The target was a DUF7660 domain-containing protein from Bacteroidaceae, possibly a single domain of the full protein, and the binder was a nanobody.

Target sequence: MTMDCISKRIEEISSKKAFLAFLDELNSSFLKNSEEWENRTIDEFLNAMQSWIEDYSSSEFNDIDWGKVDYSLLARILYMGKIYE

Starting nanobody: QVQLQESGGGLVQAGGSLRLSCAASGRNVDARPIGWFRQAPGKEREFVATVNWVLSTTVYADFVKGRFTLSRDNAKNMVYLQMNSLKPEDTAVYYCGATRPGRISTDPEDYVYWGQGTQVTVSS

Folding the sequences together gives this model.
């Protein structure tokens, strides 16, 4: 399974059921292919989430209403925990 | 390590179309925004288009005006730039580049990896 499948579905995550499936896939990604993760410890993962939020929300490319958190935004933040450096 | 290889350039008459391809491979390449830039002789590298993989959001330079469309083939790790209604001023070497994972940008200095370029020549 490639990360393309996970990243392509983030925009479609709009329910608890879909979000739980995403979490399962993200966890499976670590268990099967942790060497492909940029951030492999809890502290690295959390720092990556924070750094991406700060960088993206202040950028000219920000297309997110940070006053409204939904399942899709939660999933995107978690995915950035995996890949953002 | 990331490798990028452009293809699809060539000579075309004004009003014609070309499809450029960028083959991408390497570490976390599917998480890295891919951007297209172009460079005409004596000019700086100019932003054309980039895609935000996580939301599939696409950013285009103003001069594109709907003439170019960026797309991706997930199965092949290919990014395509469909160029329609080509004009002589589109003549340039076109490059694809990749940023660090998750960092979308229109600034060529933010791109860590580059392909070799493909020549596009539009005759009047």
């Amino acid at each position: 399974m490639t990360m393309d499948c996970i990243s392509k579905r983030i925009e479609e995550i709009s329910s608890k059921k879909a979000f739980l499936a995403f979490l399962d896939e993200l966890n499976s990604s670590f268990l099967k292919n942790s060497e492909e993760w940029e951030n492999r410890t809890i502290d690295e993962f959390l720092n990556a989430m924070q750094s991406w939020i700060e960088d993206y929300s202040s950028s000219e490319f920000n297309d997110i209403d940070w006053g409204k958190v939904d399942y899709s935004l939660l999933a995107r933040i978690l995915y950035m925990g995996k890949i953002y450096e | 390590q990331v490798q990028l290889q452009e293809s699809g350039g060539g000579l075309v008459q004004a009003g014609g179309s070309l499809r450029l391809s960028c083959a991408a491979s390497g570490r976390n390449v599917d998480a890295r925004p891919i951007g297209w830039f172009r460079q005409a002789p004596g000019k700086e590298r100019e932003f054309v288009a980039t895609v935000n993989w996580v939301l599939s959001t696409t950013v285009y330079a103003d001069f594109v005006k709907g003439r170019f469309t960026l797309s991706r083939d997930n199965a092949k790790n290919m990014v395509y730039l469909q160029m329609n209604s080509l004009k002589p001023e589109d003549t340039a070497v076109y490059y694809c580049g990749a940023t660090r994972p998750g960092r979308i940008s229109t600034d060529p200095e933010d791109y860590v990896y580059w392909g070799q370029g493909t020549q596009v020549t539009v005759s009047s």

The site was largely helical, with aromatic and nonpolar side chains such as W52, Y56, M80 and I83, several acidic residues, and loops carrying E38, F61, D63, Y84 and E85. The starting nanobody met it with all three CDRs. Numbering runs sequentially along each chain, without an antibody scheme. Every structure and outcome here was computed, and none was tested at the bench.

The first mutant, P to G at position 33 in CDR1, was predicted to bind far better than the starting design and became the current lead. Neither residue touched the target consistently, but contacts shifted elsewhere. Binder L55 moved from target R76 to W52, binder N28 met target I83, and binder T57 gained a hydrogen bond to target Y56, while binder S56 lost its backbone bond to target E11. Glycine may have freed the backbone enough for the loops to settle differently.

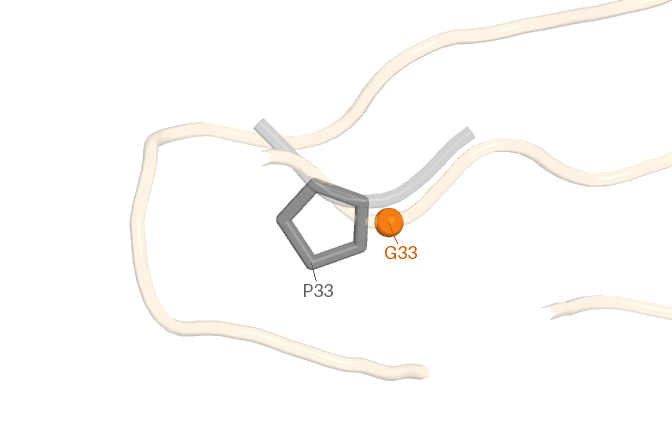
P to G at position 33, with the old residue gray and the new orange; target residues, blue in close-ups, are too distant to appear here. Each close-up shows one of several predicted models, with close polar atoms joined by dashes; a bond that most other predictions lack is treated as absent in the text.

With G33 in place, V to Y at position 54 in CDR2 made predicted binding far weaker. Valine had rested against target S7 and Y79, its backbone hydrogen-bonded to target R76. The mutant could not be placed reliably, perhaps because the ring was too large for that space.

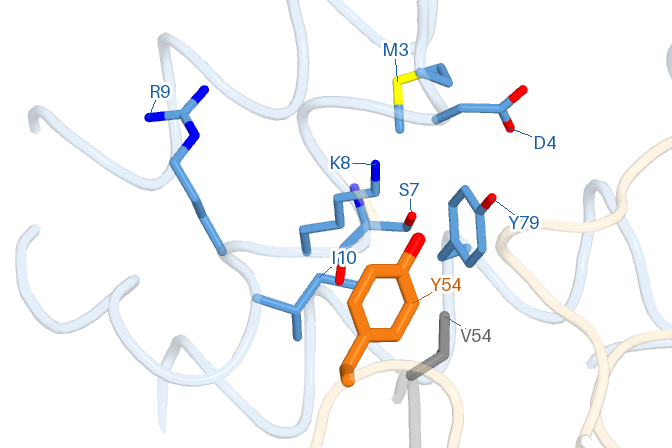
V to Y at position 54, overlaid on the earlier pose, near target S7, I10 and Y79.

D to P at position 30 in CDR1 underperformed the current lead in silico. Aspartate had sat against target D4 despite their shared charge, whereas proline touched target M3 and D4. Removing the apparent repulsion was not enough, and the contacts did not explain the decline.

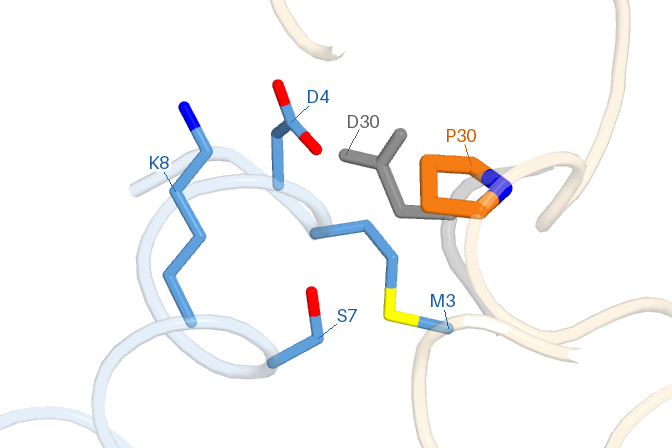
D to P at position 30, with target M3, D4, S7 and K8.

G to D at position 102 in CDR3 was far inferior by the score. The glycine backbone had hydrogen-bonded to target W52, and the mutant had no dependable binding mode. So close an approach probably left little room for a side chain, particularly a charged one.

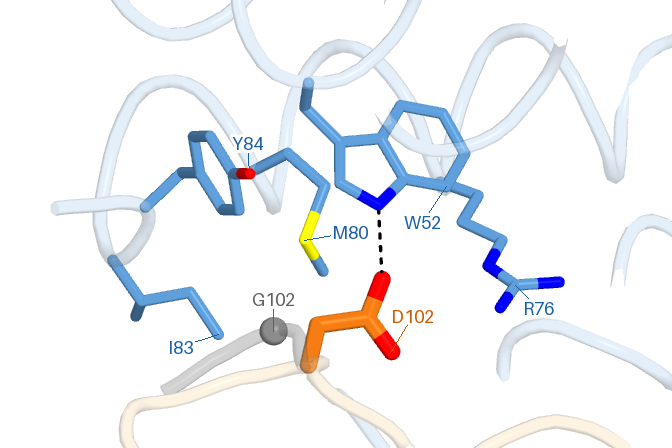
G to D at position 102, with target W52, M80, I83 and Y84.

L to D at position 55 in CDR2 was expected to give a much weaker binder. Leucine had lain against target W52 and Y56; aspartate instead sat near the like charge of target D63. Binder N28 and A31 also lost touch with target I83. Trading nonpolar packing for repulsion was a plausible cause.

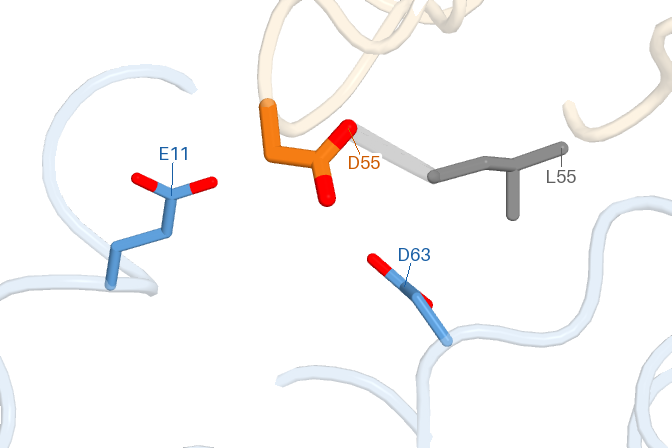
L to D at position 55, with the earlier binder overlaid on the new pose, near target E11 and D63.

Predicted binding was weaker with R to N at position 103 in CDR3. Arginine had lain along target Y84, hydrogen-bonding to it and to the backbone of target E85. Asparagine only grazed that tyrosine, presumably being too short to do the same work.

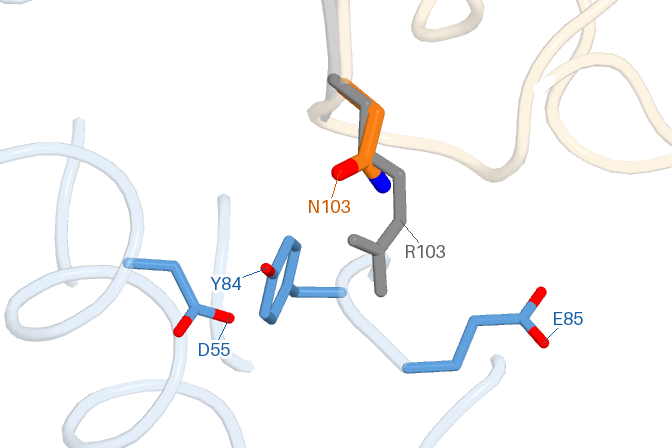
R to N at position 103, with target D55, Y84 and E85.

N to Q at position 28 in CDR1 left predicted binding about the same, and the current lead kept asparagine. Both amides hydrogen-bonded to the backbone of target E36 and touched target I83. The hydrogen bond to target E38 became a simple packing contact, suggesting that this bond was dispensable.

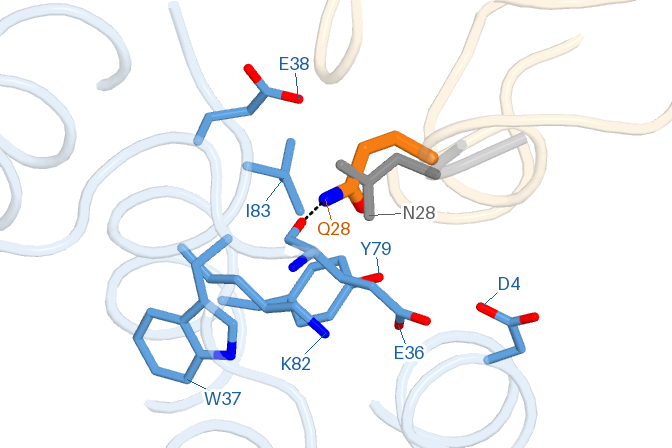
N to Q at position 28, with target E36, E38 and I83.

The mutant with L to G at position 55 was predicted to bind worse. Glycine gave up the packing against target W52 and Y56 and made no lasting contact of its own. Binder W53 picked up target Y56 and M80, but this apparently did not make up for the leucine and for several lost CDR1 contacts.

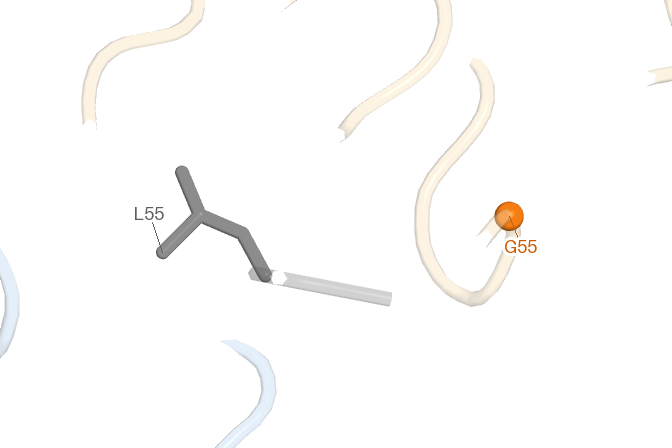
L to G at position 55, with the earlier binder overlaid on the new pose and no target residue near enough to draw.

D to R at position 30 was inferior to the current lead by the score. Arginine turned the like-charge pairing with target D4 into a salt bridge, which would ordinarily help. As with proline, the contacts offered no clear reason for the preference for aspartate.

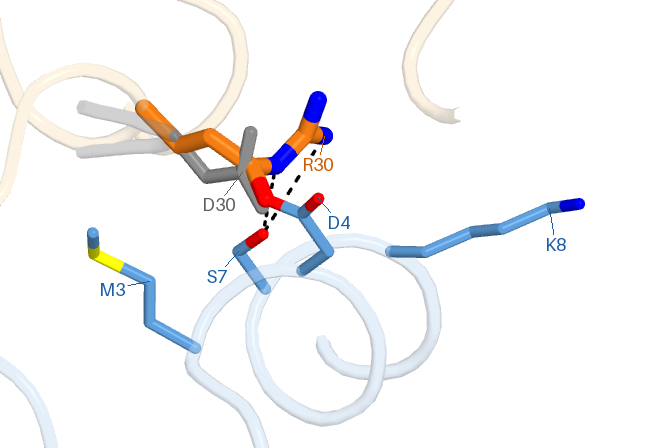
D to R at position 30, with target M3, D4, S7 and K8.

T to E at position 57 in CDR2 underperformed by a wide margin in silico. The threonine's hydrogen bond to target Y56 disappeared, and the new carboxylate lay close to target D63. Binder V54 also lost its contacts with target R76 and Y79. As at binder position 55, an acid near target D63 seemed to unsettle the loop.

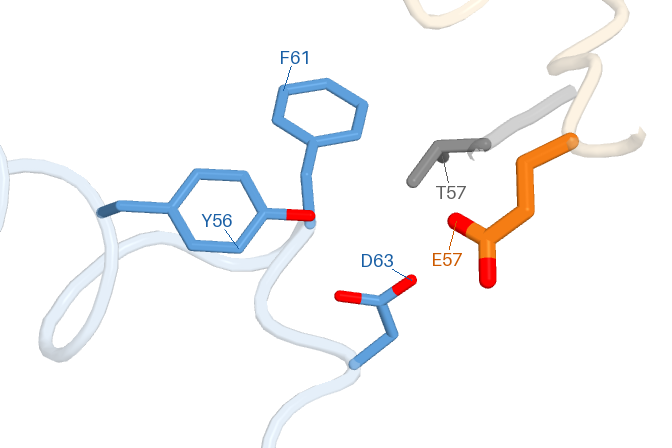
T to E at position 57, with target Y56, F61 and D63.

L to R at position 55 weakened predicted binding. Arginine left target W52 and Y56 for target E11, coming close to the positive charge of target R76, although binder D30 gained hydrogen bonds to target S7 and Y79. An acid, a base and glycine had now all fallen short here, pointing to leucine's nonpolar packing as the useful feature.

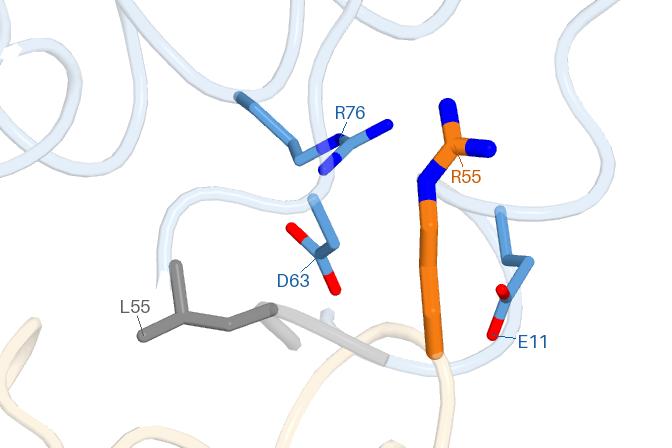
L to R at position 55, with the earlier binder overlaid on the new pose, near target E11, D63 and R76.

W to Y at position 53 in CDR2 was roughly level with the current lead by the score and was not carried forward. Neither ring held a persistent target contact. Binder R103 lost its hydrogen bond to the backbone of target E85, at no evident cost.

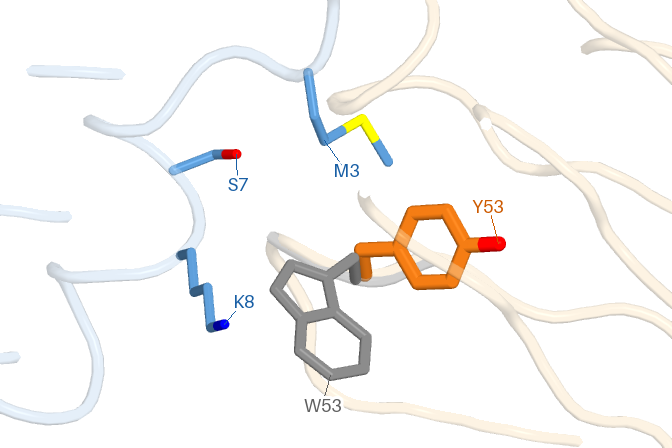
W to Y at position 53, with target M3, S7 and K8.

With R to K at position 100 in CDR3, the nanobody was expected to bind about as well, so arginine stayed. Lysine still leaned on target E85 but did not keep the salt bridge, which suggested that the ion pair added little.

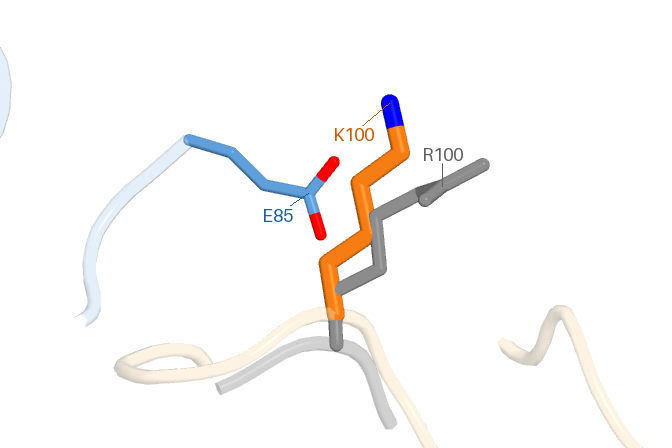
R to K at position 100, with target E85.

P to Y at position 101 in CDR3 was predicted to bind far worse. Proline had nestled against target I83, and no trustworthy placement emerged for the mutant. Either the added bulk or the loss of proline's backbone constraint could have been responsible.

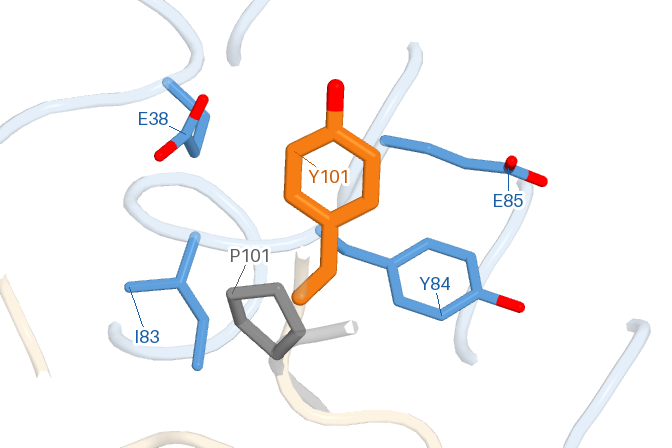
P to Y at position 101, with target E38, I83, Y84 and E85.

T to R at position 57 outperformed the current lead in silico and was carried forward alongside G33. In place of threonine's hydrogen bond to target Y56, arginine packed against target F61 and D63, hydrogen-bonded to the backbone of the former and formed a salt bridge with the latter. Taken with the glutamate result, this suggested that a positive charge suited the spot.

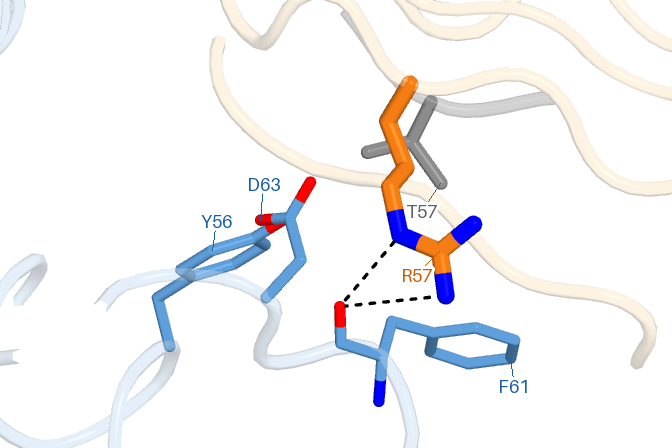
T to R at position 57, with target Y56, F61 and D63.

On this new background, I to V at position 104 in CDR3 gave much weaker predicted binding. Both side chains touched target F61. Elsewhere, binder L55 gained contact with target R76, and the binder's framework residue N74 lost its backbone hydrogen bond to target K8. The smaller side chain may have fitted less snugly, but the contacts did not account for so large a drop.

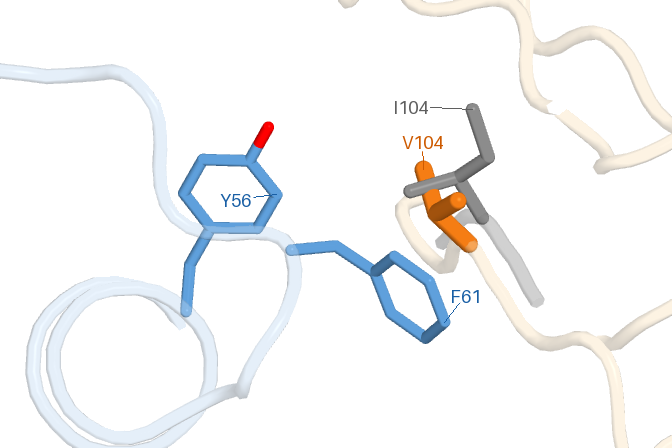
I to V at position 104, with target Y56 and F61.

R to W at position 57 was far inferior by the score. Tryptophan kept the packing against target F61 and D63 and the bond to the target backbone, and even added a hydrogen bond to target Y56. It could not form the salt bridge, however, and binder N74 again lost its bond to target K8. Charge therefore seemed to matter more here than bulk.

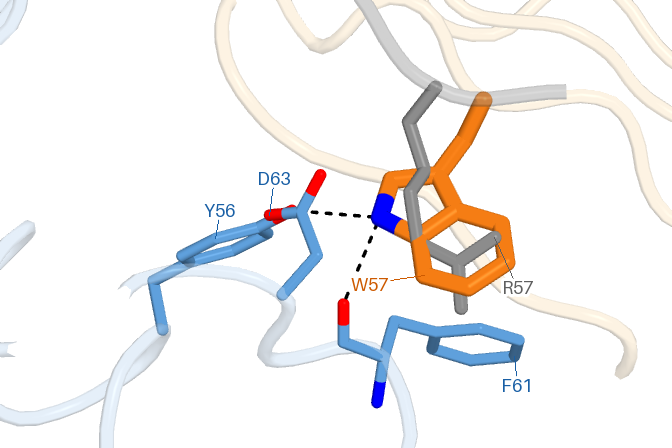
R to W at position 57, with target Y56, F61 and D63.

The best design overall carried two substitutions, P to G at position 33 and T to R at position 57. It was expected to be a far stronger binder than the start, and its interface was modelled with confidence.

Final nanobody: QVQLQESGGGLVQAGGSLRLSCAASGRNVDARGIGWFRQAPGKEREFVATVNWVLSRTVYADFVKGRFTLSRDNAKNMVYLQMNSLKPEDTAVYYCGATRPGRISTDPEDYVYWGQGTQVTVSS

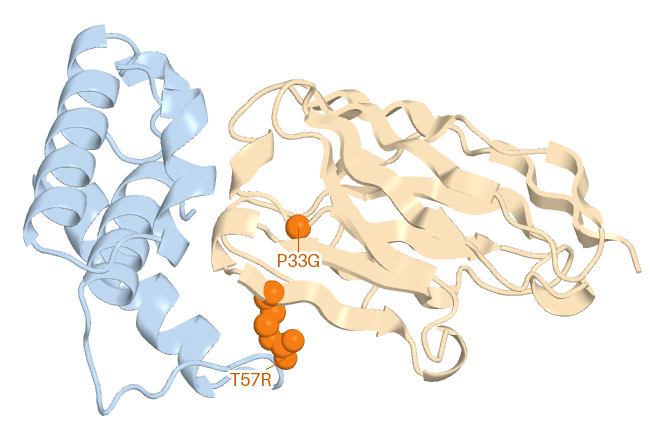
The final complex, with the target pale blue, the binder pale orange and the substitutions at positions 33 and 57 as orange spheres.

The predictions favored a binder with closely fitted nonpolar side chains: V54 against target S7, Y79 and M80, L55 against target W52, Y56 and M80, P101 against target I83, and I104 against target F61. They favored arginine at binder position 57 to pair with target D63, and at 103 to reach target Y84. Glycine was preferred at binder position 102, where the backbone met target W52, and over proline at 33, where the effect seemed indirect. Binder R27 and N28 held the target stretch from E35 to E38, though R27 was never varied.

Conservative substitutions were tolerated at binder positions 28, 53 and 100. The predictions argued against acids at 55, 57 and 102, large rings at 54, 57 and 101, shorter side chains at 103 and 104, glycine or arginine in place of L55, and proline or arginine in place of D30, even where the local charges made the exchange look attractive.